How do you cover a mostly helical patch where exposed hydrophobic side chains sit among lysines and glutamates? A binder has to bury the greasy parts without stranding the charges away from water. That was the problem for a 121-residue nanobody against a YfiT family bacillithiol transferase from Flavobacteriaceae. All structures and outcomes here are computed predictions, untested by experiment.

Target: MLKILITKLDTPYRPEGWPIRQVVHHISDSHYNSYTRFKWAMTEDNPVIKVYNENAWSQQHDYNAPIENSLLHIKVIHAKLVHFVKGLTFEDLKRTFIHPDGNETVALNENSGIYAWHSNHHFAHIERLLKKNEW

Starting nanobody: QVQLVETGGGSVQAGDSLTLSCAASERISDFSVIGWYRQVPGKEREPVAALITDLDITNYADSVEGRFTISRDNAKNTMYLRMSSLKPEDTAVYYCAALGSRRGSGVYEYWGQGTQVTVSS

Backbone model:
Amino acid sequence: MLKILITKLDTPYRPEGWPIRQVVHHISDSHYNSYTRFKWAMTEDNPVIKVYNENAWSQQHDYNAPIENSLLHIKVIHAKLVHFVKGLTFEDLKRTFIHPDGNETVALNENSGIYAWHSNHHFAHIERLLKKNEW
Amino acid sequence: QVQLVETGGGSVQAGDSLTLSCAASERISDFSVIGWYRQVPGKEREPVAALITDLDITNYADSVEGRFTISRDNAKNTMYLRMSSLKPEDTAVYYCAALGSRRGSGVYEYWGQGTQVTVSS
Repeated sequence: MLKILITKLDTPYRPEGWPIRQVVHHISDSHYNSYTRFKWAMTEDNPVIKVYNENAWSQQHDYNAPIENSLLHIKVIHAKLVHFVKGLTFEDLKRTFIHPDGNETVALNENSGIYAWHSNHHFAHIERLLKKNEW
Repeated sequence: QVQLVETGGGSVQAGDSLTLSCAASERISDFSVIGWYRQVPGKEREPVAALITDLDITNYADSVEGRFTISRDNAKNTMYLRMSSLKPEDTAVYYCAALGSRRGSGVYEYWGQGTQVTVSS
């Protein structure tokens, strides 16, 4: 399956969608950004977080790279995120950050759900593509 | 209003096992965090165990790690604390707790009334 995925990296994961390569690199970037939001909310008082333009990031030249470093990064940052979140108390999880549209406060307990949904969403699309093409 | 009701407390001997249950009046899958706290008279409540539901991450106090297990049954809207190898220092009132979120902002915390666990030497 991994060998098949590597040979198909430039296949869109759905019609008009990003190539699988770009999706893998995007998951890597999204995990890292989610991790930093946890850290900022725990170390600063209700900080305004920096959002990132996902489409602009996916158009940078490094999204054409082999996926191995992004796969490794996803594994490591997930492990770091899990370890960090595992040590948070109920009070810690009520801490907040401000989404940069200037008026949306997000608690860390909500951010854990956003992170979980985002990860599962992208992997589900890749799995459906593999099954649909009998790869 | 969300209600949490603990059951299963009681008196046991050191080394015994006991399972606490906490029934919720709403779906426990709608809470982002569920957990157990305990309180010895004259001391602050202390965390015992927590489950971050969306990530399936469990957290235990050092004093109970390896002996206690938090779990849930979403179909029964019930969370559990399985306590094994109980020690006299586990004697306390045990509370179940949950965190929920409202859209837009705000975190809501809910607490049960507590159940006594007494462990004799």

Numbering is sequential along each chain and follows no antibody scheme. All mutations are in the binder, and each step was built on and compared with the best design so far.

The first step, S32→N in CDR1, was predicted to favor binding and was kept. Asparagine hydrogen-bonded to target N109, as serine had. The gain may have come from nearby, where the binder's G106 backbone also bonded to that residue and its L99 reached target L93.

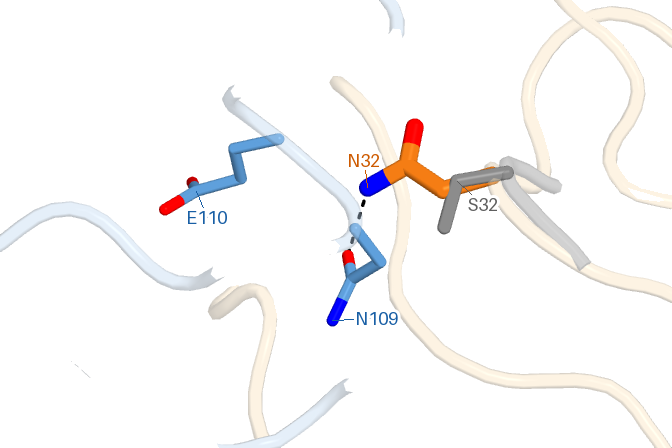
S32→N beside target N109 and E110, with the old side chain gray, the new one orange and target residues blue. Only one of the repeated predictions is pictured each time, with dashes for its possible hydrogen bonds; the text goes by what most predictions agree on, which may be fewer bonds.

With V33→I, I57→N and L99→G, the predicted interaction suffered badly, leaving no reliable pose. Binder V33 and L99 had covered target F90 and L93, while I57 lay against target V82, V85 and K86. Stripping hydrophobic surface from both patches was a likely cause.

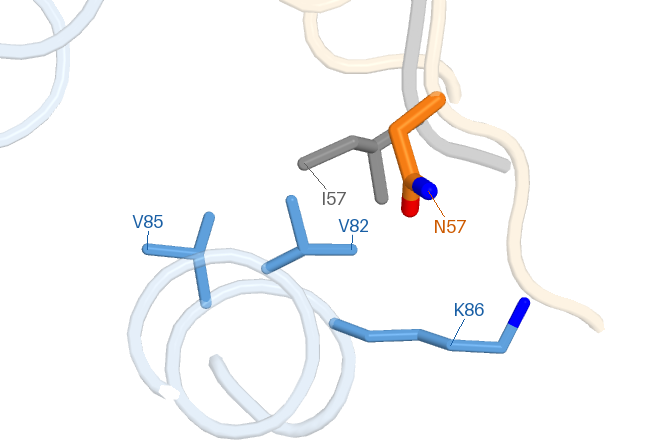
I57→N overlaid on the earlier pose, near target V82, V85 and K86.

After V33→M, I57→F and V107→Q, the modelled association seemed to deteriorate sharply, and the binder could not be placed with confidence. Positions 33 and 57 stayed hydrophobic, so shape may have mattered, though the valine touching target K94 was also replaced.

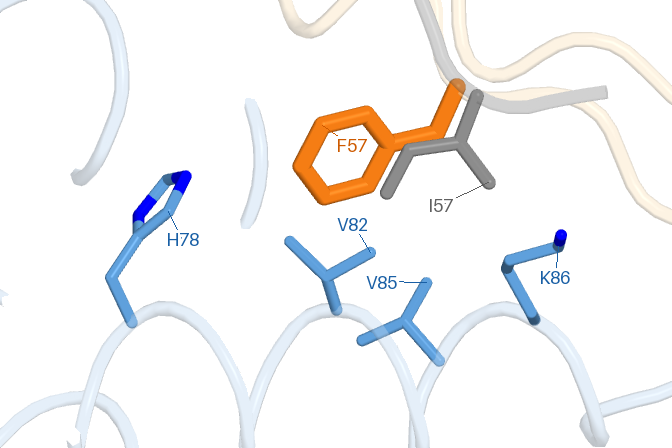
I57→F with target H78, V82, V85 and K86.

The computed interface after D54→M, I57→E and N59→D was plausibly far less stable, with no dependable geometry. Binder D54 had touched target G113, and N59 had bonded to the target's K86 backbone. Putting a carboxylate against the target's two valines would probably be costly.

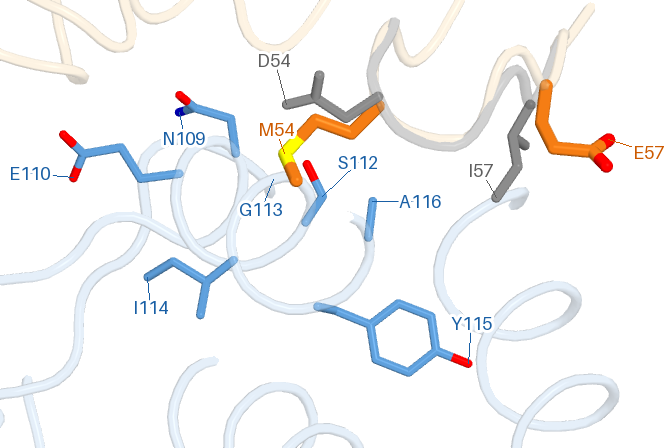
D54→M and I57→E on the earlier pose, with target residues including S112 and G113.

For I57→W, N59→Q and E109→P, the prediction was strongly unfavorable, and no convincing pose emerged. This step put a bulky ring at the valine patch, lengthened a hydrogen-bonding side chain and removed the salt bridge to target K94. Any of these could have hurt.

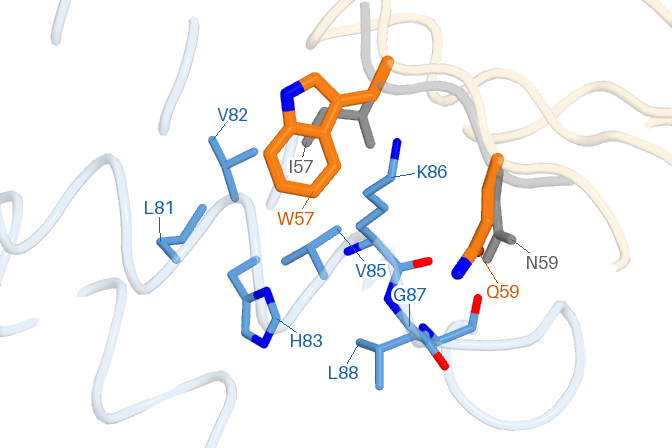
I57→W and N59→Q on the earlier pose, near target V82, V85, K86 and L88.

The predicted interaction benefited from D54→S and A97→V, and both were carried forward. In CDR2, aspartate had merely rested on target G113, whereas serine bonded to the backbone and side chain of target S112. In CDR3, valine offered target F90 more hydrophobic surface than alanine. Their contributions could not be separated.

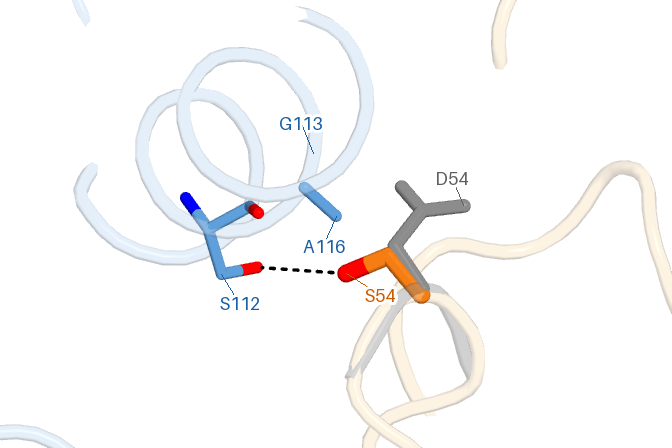
D54→S beside target S112, G113 and A116.

With S54→Q and G100→H, the modelled association seemed to deteriorate. Glutamine traded serine's hydrogen bonds for simple contact with target G113. Glycine had grazed target N109, but histidine found no steady partner, and the bonds from binder N32 and G106 to that asparagine disappeared.

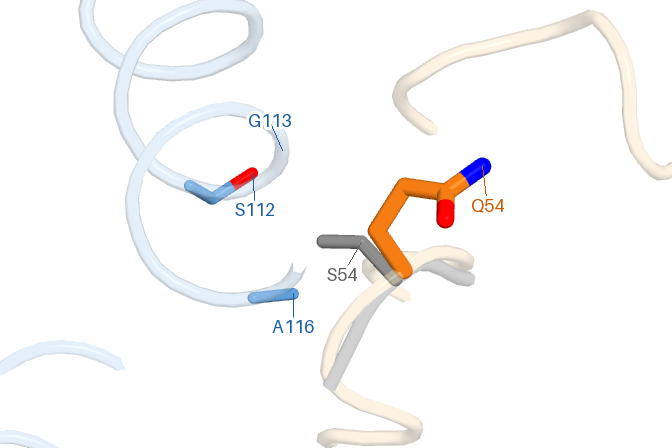
S54→Q beside target S112, G113 and A116.

After S54→Q with L55→M, the computed interface was plausibly as stable as before, and neither mutation was kept. Serine's bonds were lost again, but methionine retained leucine's contacts with target S112 and Y115 and added target L81 and V85. That packing may have offset the loss, or glutamine may have cost little.

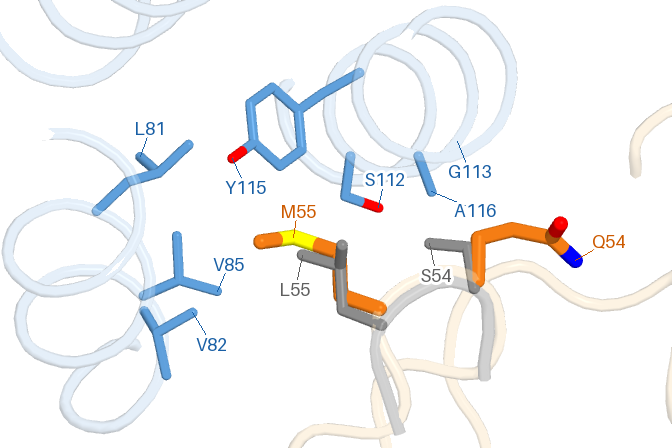
L55→M and S54→Q among target L81, V85, S112, G113 and Y115.

The prediction for V33→A and L99→P was strongly unfavorable, without a trustworthy pose. Both original side chains had contacted target F90 and L93. Alanine would cover less of that surface, and proline might also have distorted CDR3.

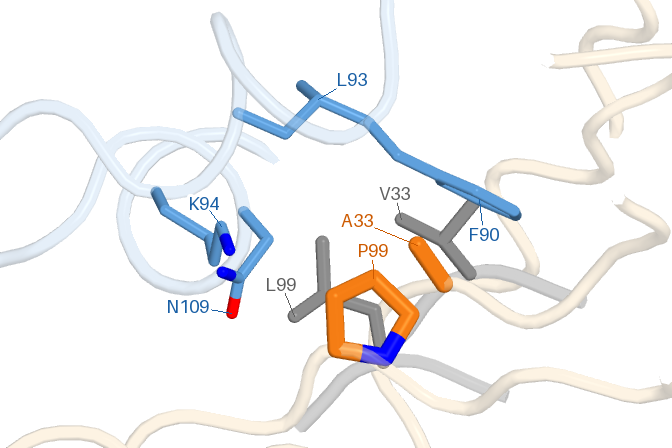
L99→P and V33→A with target F90, L93, K94 and N109.

With N59→T, G100→L and V107→K, the predicted interaction benefited, and all three were kept. Valine had lacked a steady partner by this stage, whereas lysine formed a salt bridge with target E110 and bonded to the target's T105 backbone. Threonine retained asparagine's bond to the target's L88 backbone and exchanged the one to target K86 for packing. Leucine made no lasting target contact. The charge pair is an appealing explanation, but was not tested alone.

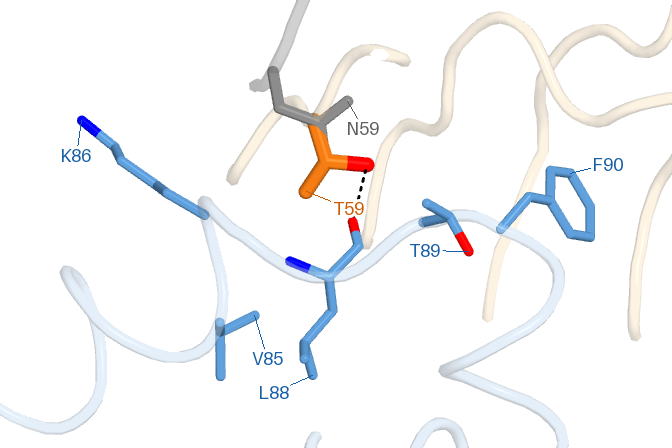
N59→T near target K86, L88 and T89.

After A50→L, S54→L and S101→K, the modelled association seemed to weaken. Binder L50 reached target T89 as well as F90, but L54 lost serine's bonds to the target backbone. Lysine only brushed target E110, to which serine had hydrogen-bonded, so a nearby opposite charge did not guarantee a salt bridge.

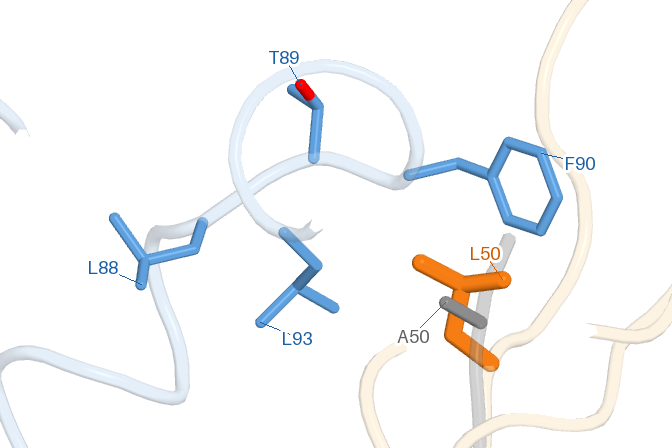
A50→L beside target L88, T89, F90 and L93.

The computed interface after V97→I, L99→S and S101→D was plausibly much less stable, and its pose was uncertain. Serine replaced a leucine that had covered target F90, K94 and N109, while aspartate brought negative charge to a position facing target E110. Lost packing and repulsion were both reasonable suspects.

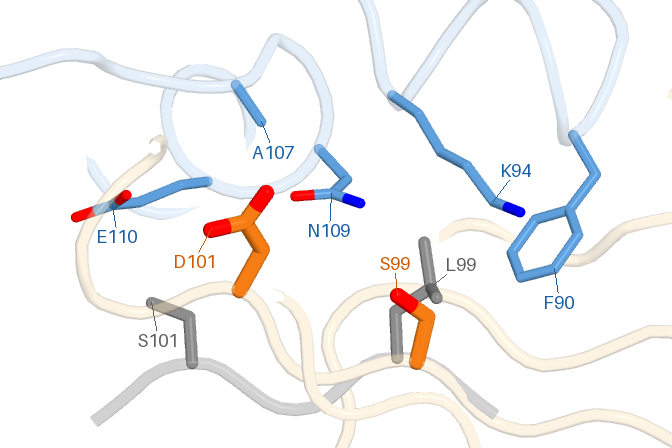
L99→S and S101→D with target F90, K94, N109 and E110.

N32→H, G35→Y and K107→H drew a strongly unfavorable prediction. The pose shifted: tyrosine pressed on target F90, which glycine had scarcely touched, and binder V33 and Y37 lost that ring, suggesting crowding. Position 32 moved from target N109 to G113, and binder H107 touched target E110 without lysine's salt bridge.

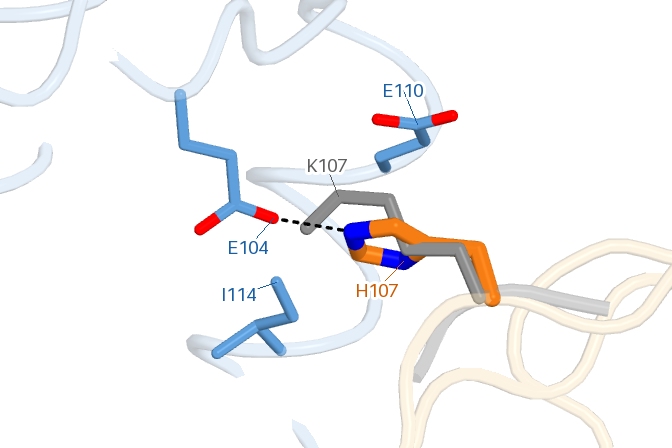
K107→H near target E104, E110 and I114, with the old binder laid onto the new pose.

The predicted interaction suffered heavily with G35→N and K107→D. Asparagine added contact with target F90, but aspartate lost lysine's links to target T105 and E110. The charge reversal could explain this, as could a need for glycine at binder position 35.

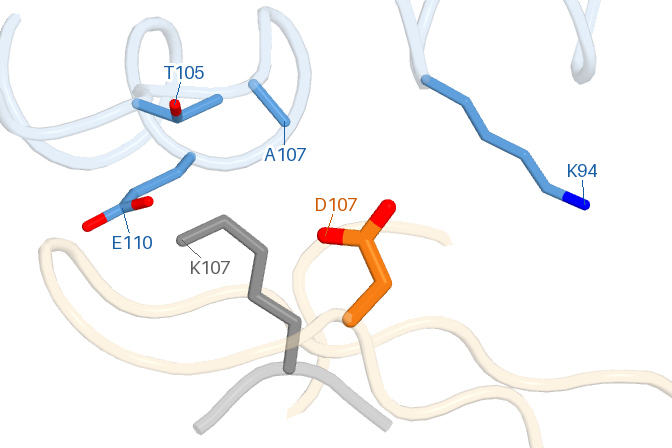
K107→D with target K94, T105, A107 and E110.

With N32→T alone, the modelled association seemed to deteriorate greatly. Threonine kept the contact with target N109 and even added a hydrogen bond. Elsewhere, binder Y37 lost its bond to target K94, and binder P47 and L99 lost some packing. The local contacts do not explain so large a drop.

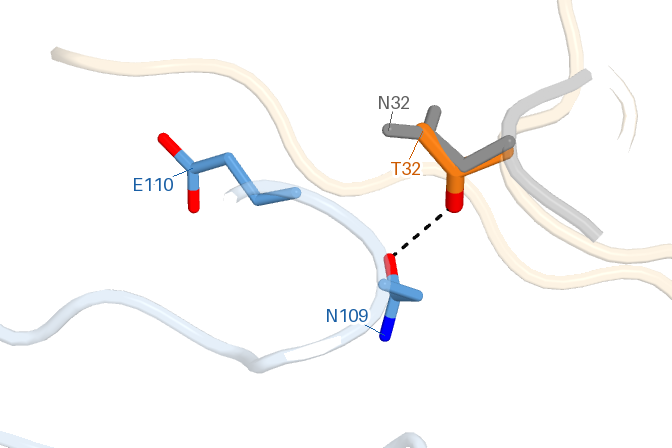
N32→T beside target N109 and E110.

After I52→F and V97→L, the computed interface was plausibly far less stable. Phenylalanine added target V85 to isoleucine's contact with target L93, and leucine stayed on target F90. However, binder Y37 and S54 lost hydrogen bonds, perhaps because the extra bulk pushed the surfaces apart.

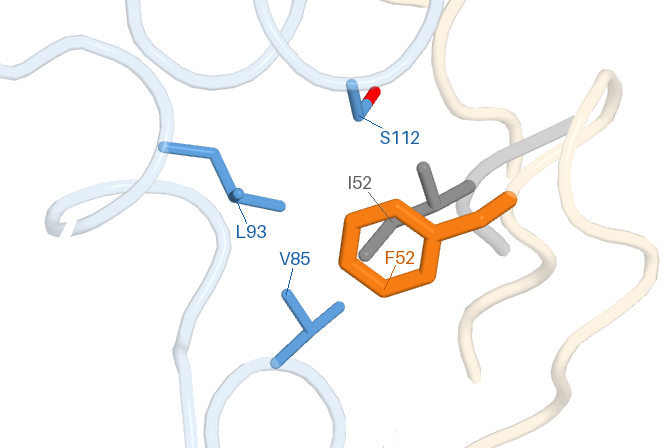
I52→F with target V85, L93 and S112.

The best design overall carried S32→N, D54→S, N59→T, A97→V, G100→L and V107→K. It was predicted to be far better than the start, with moderate confidence in its interface.

Final nanobody: QVQLVETGGGSVQAGDSLTLSCAASERISDFNVIGWYRQVPGKEREPVAALITSLDITTYADSVEGRFTISRDNAKNTMYLRMSSLKPEDTAVYYCVALLSRRGSGKYEYWGQGTQVTVSS

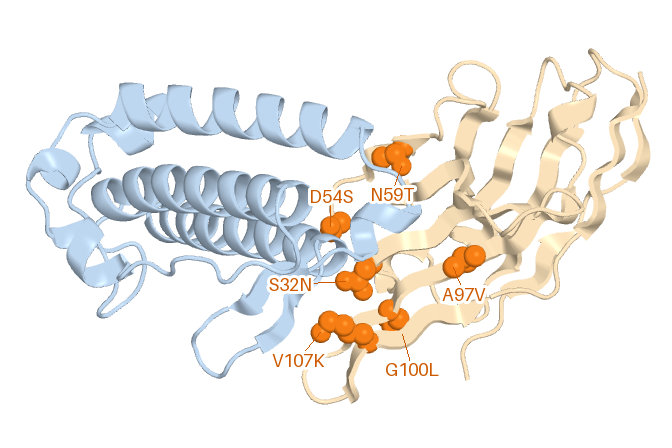
The final complex, with the target pale blue, the binder pale orange and side chains that differ from the start as orange spheres.

The predictions favored closely fitted hydrophobic side chains around target F90 and L93, supplied by binder V33, A50, I52, V97 and L99 with framework Y37 and P47. Binder I57 covered target V82 and V85, and L55 covered target Y115. Around this core, they favored asparagine at binder 32, small hydrogen-bonding residues at 54, 59 and 101, and complementary charges: binder K107 for target E110, and binder E109 for target K94.

They disfavored threonine at binder 32, shrinking L99, replacing I57, adding bulk at 35 or 52, and placing acids opposite target E110. Apart from the threonine, those warnings came from combined mutations, so treat each individual position as a suspect rather than a proven cause.